Side-chain replacements in a minibinder for a Streptomyces FHA domain

The starting design was a 93-residue minibinder modelled against an FHA domain-containing protein from Streptomyces. Its first strand lay alongside a strand of the target, and its first helix covered the largely hydrophobic surface next to it.

Target sequence: MPRGAELRLGRSSSWAPEASALLAGEETVSGRHATVRHTEDGAAWVTEVAQGATNGTRVNDRVLVPDRAVRLRNGDRVELGPRVGFVVRGIEDEPAVPAD

Starting design: SNPPMYLVFMPGGGYLSREERERKMEMHLTIILRMTLESLQRRGASLEELERAIDEYERIAAEVAAGAGRSVTEWGRREFRRIRERVRREAAQ

Predicted structure:
């Protein structure tokens, strides 16, 4: 993702045009689940949709609060419900640090 | 240029076939690559810069596959080739 970009994660093709094909058939992922942002300052964030996702969102096993942005670091795992996850890579100038 | 942030798809359950998981990983990388190329093109990036971005994402796909003891799928190889051909064609216009 380039800086200034936003990626919506969900099964709804109208809401998440990029990711819906990837998430097709993932019944445990909501139609509108979460959004990942890469801000111009190089930081990365994940926010679960304000209405909440049925099976929730986790970052390194911590359950997110809907509509509360969480800062991502290289190596973080982002899980959309019990079956779908992503590992964050490519945040520039961030040193590799062990997860807390 | 700065390497773009990317997400690596990690299915948690085992109900998908191995081939389906690998194809979804490669799809994810190509989605992020297309977003990156569009951003670079808006900034007036040269064909050389665009091809370097494609090469980087192909390398990432190959490294992920090799870590699982495999090579990039036929679908992934075709998709990366298709993306590169489009970029070259547009630059020649």
């Amino acid at each position: 993702m380039p800086r200034g970009a936003e990626l919506r994660l969900g099964r709804s093709s109208s809401w998440a045009p990029e990711a819906s094909a990837l998430l097709a058939g993932e019944e445990t992922v909501s139609g509108r689940h979460a959004t990942v942002r890469h801000t111009e300052d190089g930081a990365a964030w994940v926010t679960e949709v304000a209405q909440g996702a049925t099976n929730g969102t986790r970052v390194n096993d911590r359950v997110l609060v809907p509509d509360r942005a969480v800062r991502l670091r290289n190596g973080d795992r982002v899980e959309l419900g019990p079956r779908v996850g992503f590992v964050v890579r490519g945040i520039e100038d961030e040193p590799a640090v062990p997860a807390d | 240029s700065n390497p773009p942030m990317y997400l690596v798809f990690m299915p948690g359950g085992g109900y998908l076939s191995r081939e389906e998981r690998e194809r979804k990983m490669e799809m994810h990388l190509t989605i992020i690559l297309r977003m990156t190329l569009e951003s670079l093109q808006r900034r007036g990036a040269s064909l050389e810069e665009l091809e370097r971005a494609i090469d980087e994402y192909e390398r990432i796909a190959a490294e992920v596959a090799a870590g699982a003891g495999r090579s990039v799928t036929e679908w992934g190889r075709r998709e990366f080739r298709r993306i590169r051909e489009r970029v070259r064609r547009e630059a020649a216009q």

Binder residues Tyr6, Val8, Met10 and Gly12 formed backbone hydrogen bonds with target Arg89, Val87, Gly85 and Arg83, respectively. From the binder's helix, Lys24, Met27 and His28 gathered around target Leu22, while later turns met the target's amino terminus. All structures and outcomes described here came from computation rather than measurement. Each variant was made from, and compared with, the best design so far, called the current lead.

The first replacement, p.Met5Leu, changed a binder loop residue that lay against target Met1, His38, Ala44, Val88, Gly90 and Ile91. Its predicted binding was judged equivalent to that of the starting design. Leucine lost the packing against Val88 and Gly90 but added a backbone hydrogen bond to Gly90, suggesting that either hydrophobic side chain could serve here.

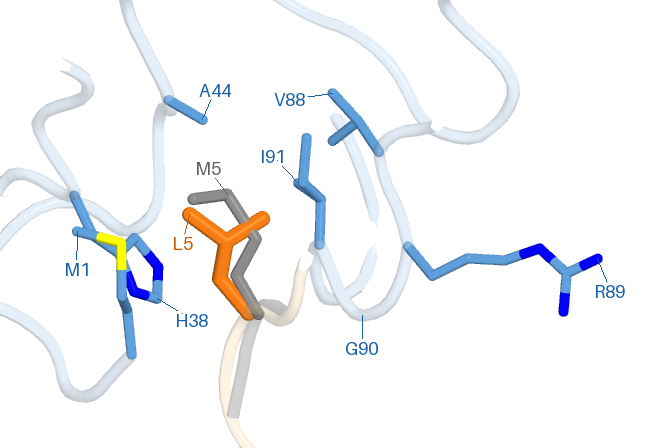
The p.Met5Leu site, with the old side chain in gray, the new one in orange, and target residues including Met1, His38, Ala44 and Ile91 in blue. Each close-up shows one of several predicted models, with close polar atoms joined by dashes; the text counts only contacts that most of the models share.

In the first helix, p.Ile32Arg replaced a residue that rested on target Met1. The computed result was a large loss of binding relative to the current lead. No reliable bound arrangement emerged, so contacts could not explain it. Possibly a long, positively charged side chain was hard to accommodate near target Met1, Leu7 and Arg89.

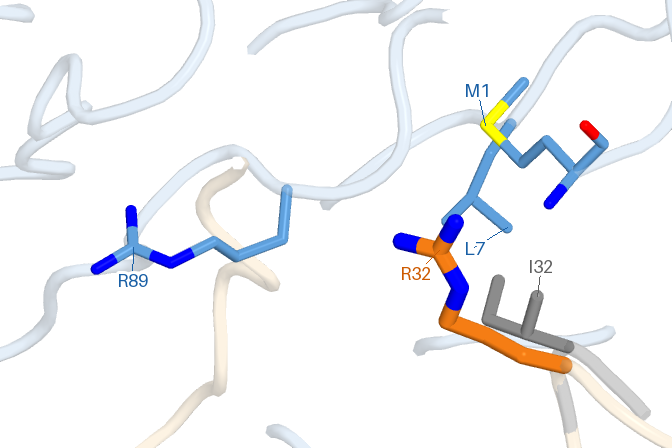
The p.Ile32Arg variant laid onto the earlier design's pose, with target Met1, Leu7 and Arg89.

The replacement p.Asn2Leu removed a loop amide that touched and hydrogen-bonded to target Glu92. With it in place, the binder was predicted to bind about as well as before. Leucine still touched Glu92 without the hydrogen bond, which therefore seemed to contribute little.

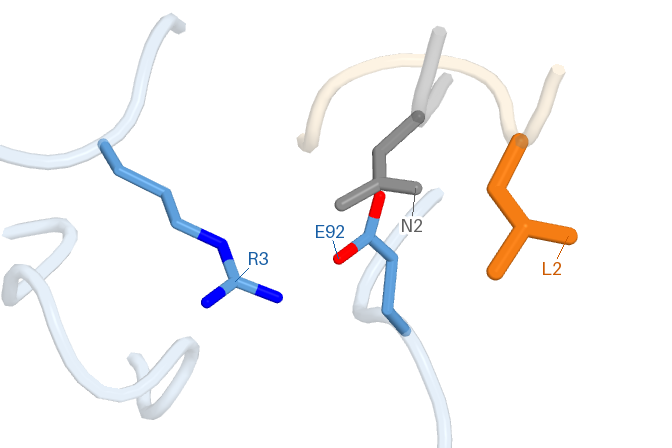
The p.Asn2Leu site with target Arg3 and Glu92.

The variant p.Tyr15Arg altered a loop tyrosine that hydrogen-bonded to target Glu26 and leaned on target Arg83. The prediction was a probable tie with the current lead. Arginine stayed against Arg83, although it lost the hydrogen bond and brought like charges together. Binder Pro4 gained contact with target Met1, and binder Asn2 lost its packing against target Glu92.

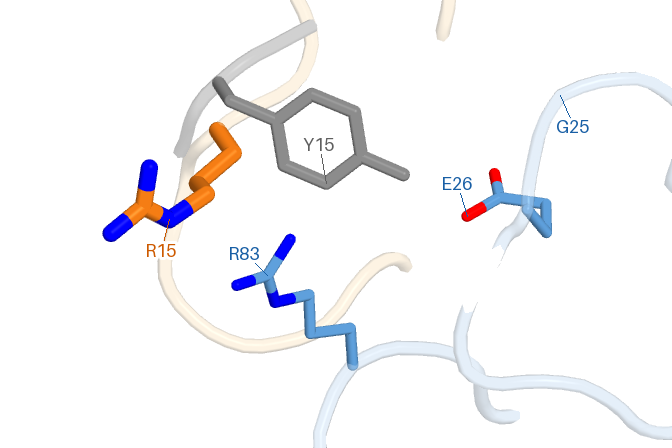
The p.Tyr15Arg site with target Gly25, Glu26 and Arg83.

In the same loop, p.Pro11Asp replaced a proline that only grazed target Gly85. The change was computed to be probably neutral. Aspartate brushed target Arg83 without forming a salt bridge, so the new charge apparently found little use.

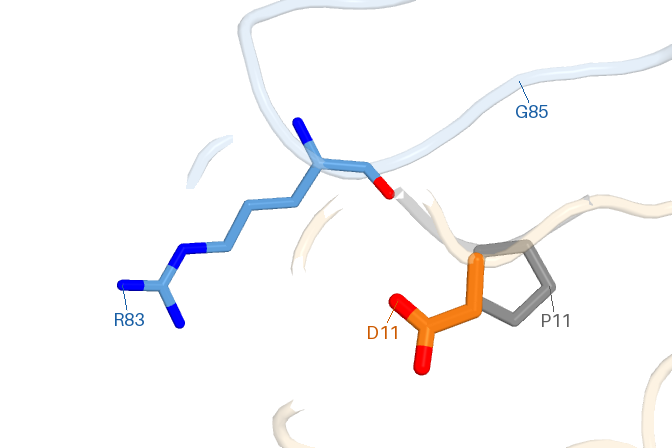
The p.Pro11Asp site with target Arg83 and Gly85.

The pair p.Pro4Tyr + p.Met27His changed a loop proline at the fringe of the interface and a helix methionine that covered target Ala21 and Leu22. Together they were expected to leave binding much the same. Tyrosine reached target Pro2, while histidine kept only Ala21. Gains and losses may have cancelled, or both replacements may have mattered little.

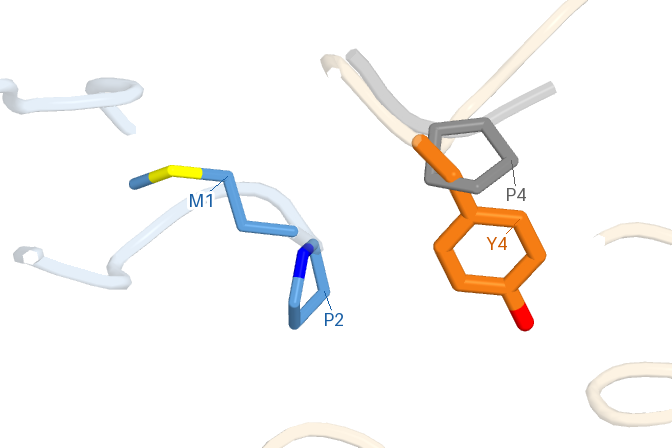
The p.Pro4Tyr site with target Met1 and Pro2.

With p.Asn2Gln, the amide that bonded to target Glu92 was lengthened by one carbon. Scored against the current lead, the variant was judged equivalent in predicted binding. Glutamine made no lasting contact with the target, further evidence that this interaction was dispensable.

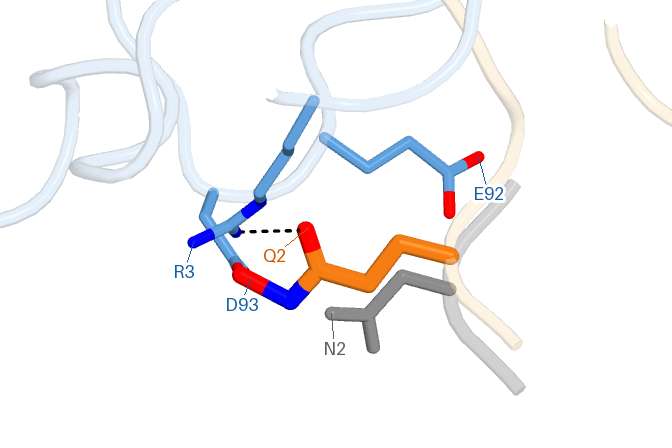
The p.Asn2Gln site with target Arg3, Glu92 and Asp93.

The variant p.Tyr15Phe + p.Tyr57Asn removed the hydroxyl from the tyrosine beside target Glu26 and Arg83, and shortened a second-helix residue that lightly touched target Met1. Modelled binding fell far below that of the current lead. The binder could not be placed with confidence, and neither replacement was tested alone. Losing the large ring at position 57 might have disturbed the binder's own packing.

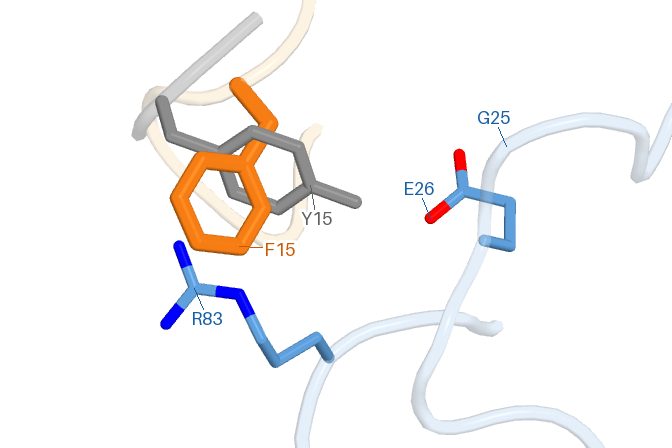
The p.Tyr15Phe site with target Gly25, Glu26 and Arg83.

Near the end of the first helix, p.Arg43Glu reversed a charge that just reached target Arg3. In the prediction, this binder plausibly bound as well as the current lead. Glutamate might have attracted Arg3, but it formed no persistent contact, probably because the position was too peripheral.

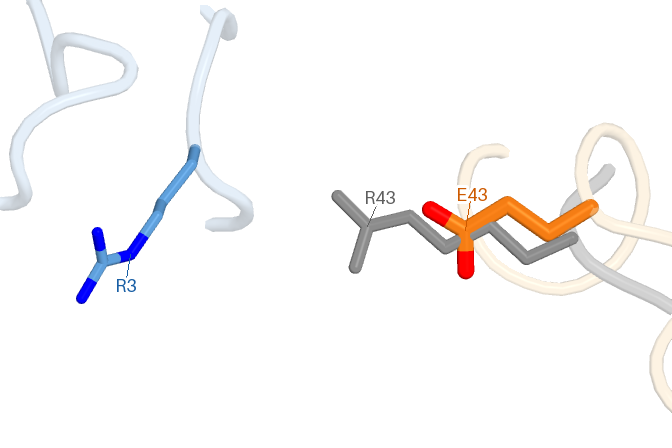
The p.Arg43Glu site with target Arg3.

The replacement p.Tyr15Ala cut the side chain that met target Glu26 and Arg83 back to a methyl group. The computed outcome was probable parity. Alanine had no stable contact with the target, so the tyrosine appeared unnecessary in this background. That cast suspicion on p.Tyr57Asn in the earlier pair, without proving it responsible.

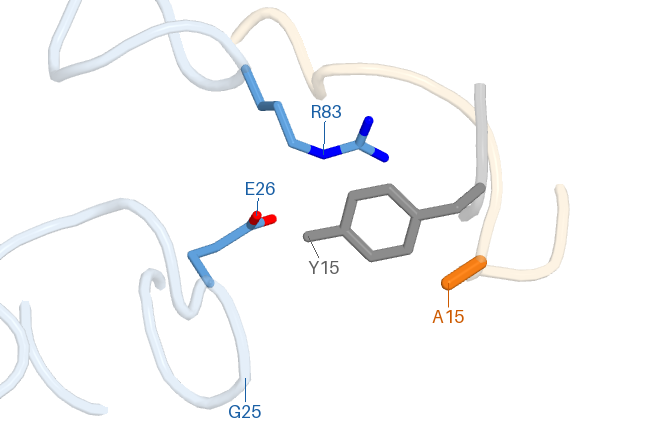
The p.Tyr15Ala site with target Gly25, Glu26 and Arg83.

The variant p.Gly12Arg added a side chain to a loop position that had met target Arg83 through a backbone hydrogen bond. It was predicted to be a far better binder and became the current lead. Arginine preserved that bond, lay against target Glu79 and formed salt bridges with target Asp61 and Glu79. Reaching these acidic residues, which glycine could not do, apparently outweighed the nearby positive charge of target Arg77.

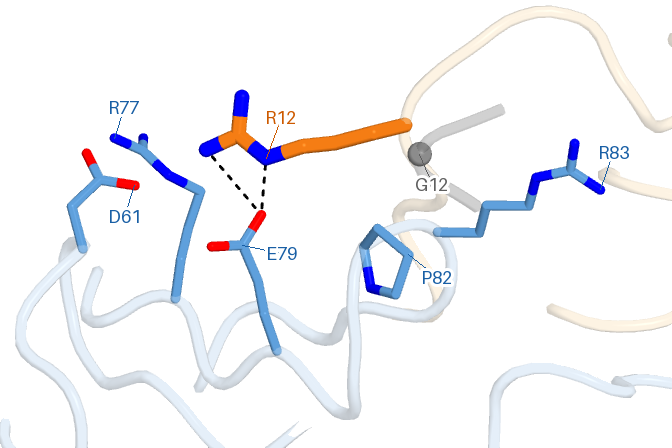
The p.Gly12Arg site with target Asp61, Arg77, Glu79 and Arg83.

With Arg12 carried forward, p.Pro3Ser + p.Tyr15Arg changed a loop proline that skimmed target Gly90 and the tyrosine that engaged target Glu26 and Arg83. Adding the pair was expected to make binding much weaker. Serine made only glancing contacts, while Arg15 lost the bond to Glu26 and sat near the like charge of Arg83, against which binder Arg12 now also packed. Since p.Tyr15Arg had been neutral earlier, crowding of positive charges in the new background was a possible cause, although an effect of the serine could not be excluded.

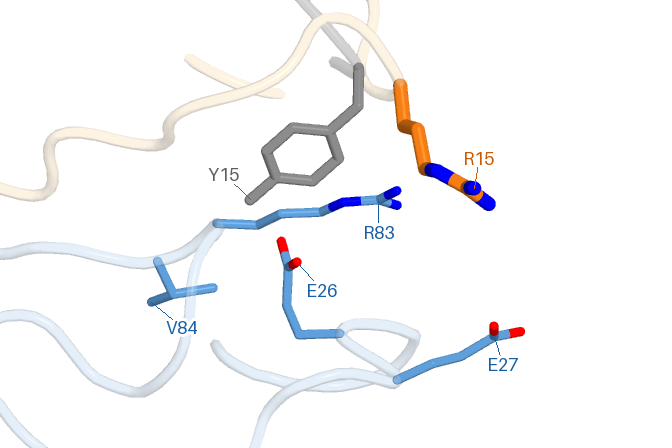
The p.Tyr15Arg site with target Glu26, Glu27, Arg83 and Val84.

The pair p.Phe9Gln + p.Tyr15His replaced a strand phenylalanine lying against target Phe86, along with the tyrosine at target Glu26 and Arg83. Its predicted binding was judged far worse than that of the current lead. Glutamine still touched Phe86 and histidine still bonded to Glu26, but binder Arg12 lost its salt bridge to target Asp61 and its backbone bond to Arg83. A polar residue on the strand's hydrophobic face may have unsettled the following loop, though the replacements were not separated.

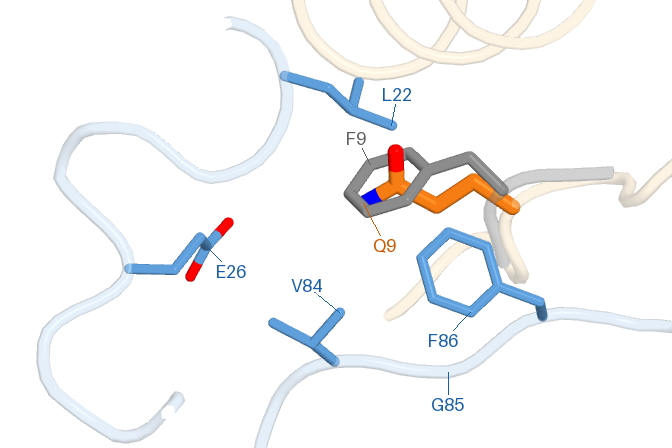
The p.Phe9Gln site with target Leu22, Glu26, Val84 and Phe86.

Just beyond the strand, p.Met10Trp enlarged a residue that rested on target Val87 and shared a backbone hydrogen bond with target Gly85. The result was a loss in computed binding. Tryptophan kept those interactions and also reached target Arg77 and Phe86, while binder Met5 lost a backbone bond to target Gly90. The contacts offered no clear explanation, and touching more of the target was evidently not enough.

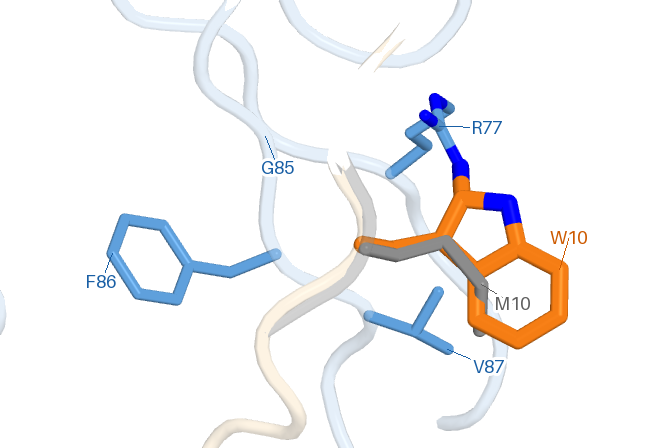
The p.Met10Trp site with target Arg77, Gly85, Phe86 and Val87.

In the first helix, p.His28Phe changed a residue seated against target Leu22 and Phe86. With it in place, the binder was predicted to bind better, and the variant became the current lead. Phenylalanine kept both neighbours and extended to target Leu9, although some contacts elsewhere lapsed, including that of binder Phe9 with Phe86. A nonpolar side chain probably suited this hydrophobic patch better than histidine, whose ring nitrogens are costly to bury without partners.

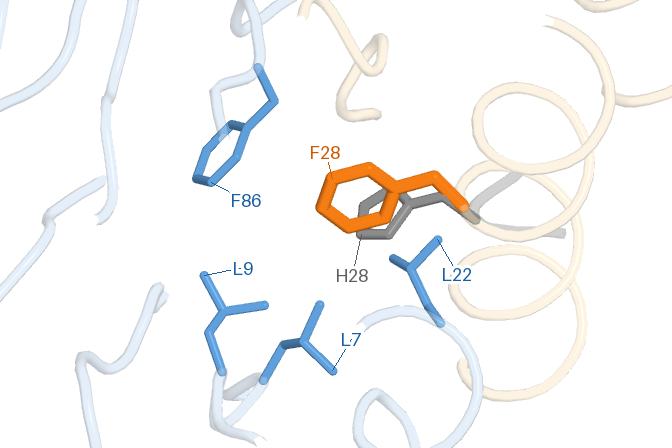
The p.His28Phe site with target Leu7, Leu9, Leu22 and Phe86.

On the lead carrying Arg12 and Phe28, p.Leu7Pro replaced a binder strand residue that contacted target Phe86 and Val88. The prediction was a probable impairment. Proline retained Phe86 but no longer reached Val88. Its constrained backbone and missing amide hydrogen also tend to suit strands poorly, which may have added to the cost.

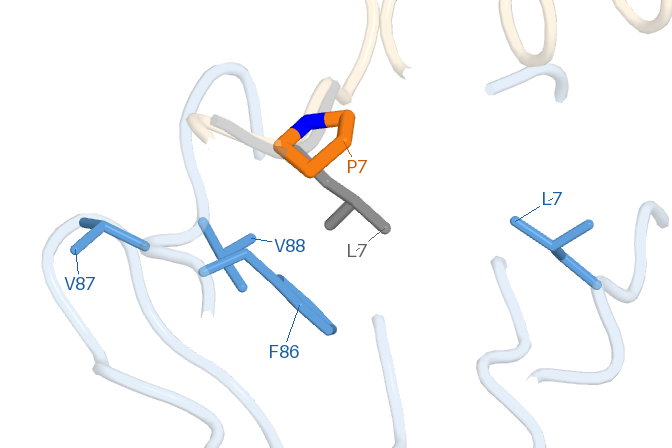
The binder's p.Leu7Pro site with target Leu7, Phe86, Val87 and Val88.

The variant p.Ile32Gln + p.Thr36Glu changed successive turns of the first helix, where isoleucine rested on target Met1 and threonine scarcely reached target Met1 and Pro2. It was computed to be probably a better binder and became the current lead. Glutamine only brushed Met1, whereas glutamate hydrogen-bonded to the Met1 backbone and lay against Pro2. Binder Leu7 also gained target Val36, and binder Phe28 gained target Leu7. The new hydrogen bond was a plausible source of the gain, but the credit belonged to the pair. Unlike arginine earlier, glutamine brought no positive charge to position 32, which may explain why it was accommodated.

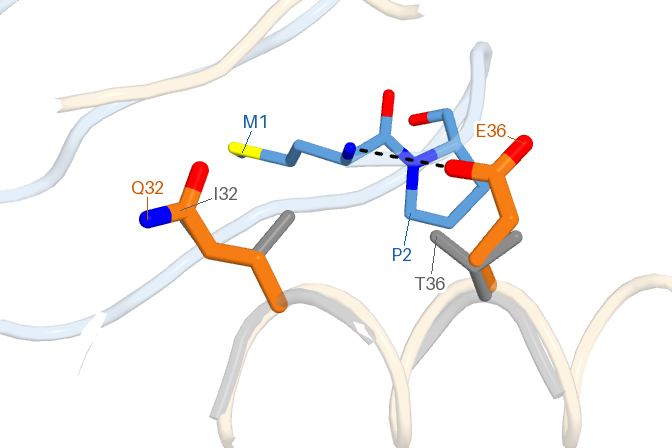
The p.Ile32Gln + p.Thr36Glu sites with target Met1 and Pro2.

With that pair retained, p.Phe28Leu removed the ring that touched target Leu7, Leu9, Leu22 and Phe86. The replacement was expected to make little difference to binding. Leucine kept only Leu22, while binder Ile31 also gained contact with that residue. The earlier advantage over histidine therefore seemed to owe more to nonpolar character than to the reach of the ring. The current lead kept phenylalanine.

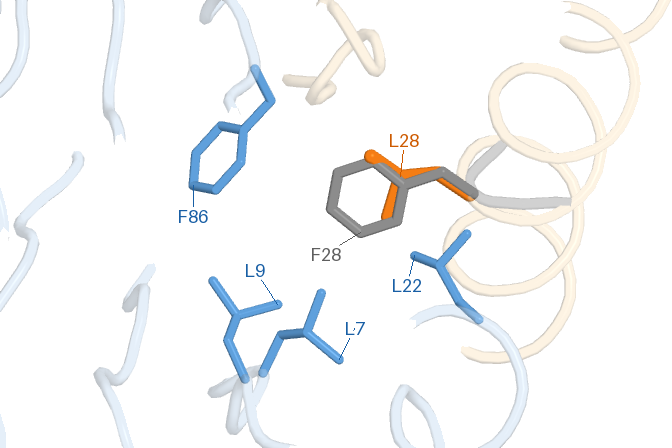
The p.Phe28Leu site with target Leu7, Leu9, Leu22 and Phe86.

Further along the helix, p.Met35Leu changed a residue lying against target Pro2 and Leu7. Its modelled binding was judged equivalent to that of the current lead. Leucine preserved both contacts and added target Glu18, so the two hydrophobic side chains appeared interchangeable, and methionine stayed.

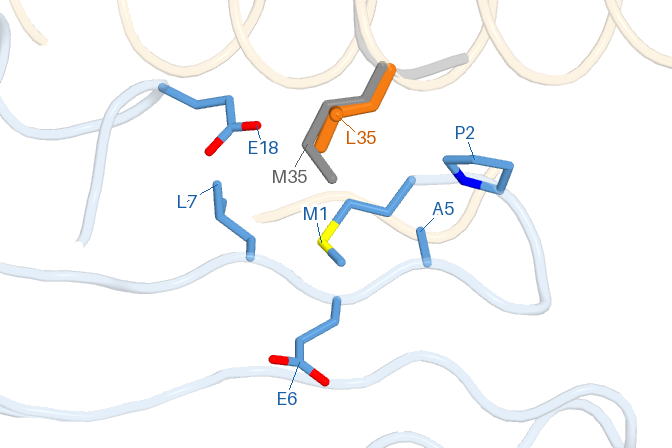
The p.Met35Leu site with target residues including Pro2, Leu7 and Glu18.

The best design overall was p.Gly12Arg + p.His28Phe + p.Ile32Gln + p.Thr36Glu. It ranked far above the starting design in predicted binding, and its interface was modelled with confidence.

Final design: SNPPMYLVFMPRGGYLSREERERKMEMFLTIQLRMELESLQRRGASLEELERAIDEYERIAAEVAAGAGRSVTEWGRREFRRIRERVRREAAQ

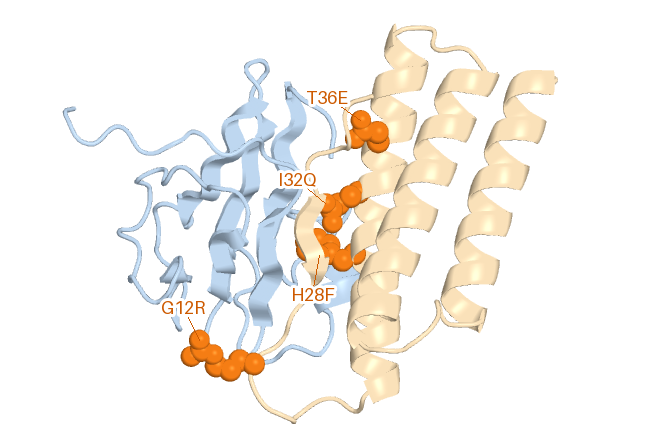
The whole final complex, with the target in pale blue, the binder in pale orange, and the side chains that differ from the start as orange spheres.

For this target, the predictions favored a binder that paired its backbone with the target's Gly85 to Arg89 strand and supported the pairing with hydrophobic side chains: methionine or leucine at binder position 5, leucine at 7, methionine at 10 and probably phenylalanine at 9. The largest gain came from arginine at binder position 12, within reach of target Asp61 and Glu79. Along the binder's helix, the predictions favored phenylalanine or leucine at 28 against target Leu22, methionine or leucine at 35, and glutamine at 32 together with glutamate at 36 beside the target's amino terminus. Binder positions 2, 4, 11, 27 and 43 tolerated the replacements tried.

The predictions argued against proline at binder position 7, tryptophan at 10 and arginine at 32. Binder Tyr15 was replaceable on its own in the starting design, but every paired change involving it fared far worse. The cautious reading was to keep it, along with binder Pro3, Phe9 and Tyr57, and to avoid further positive charge near target Arg83 once binder Arg12 was in place.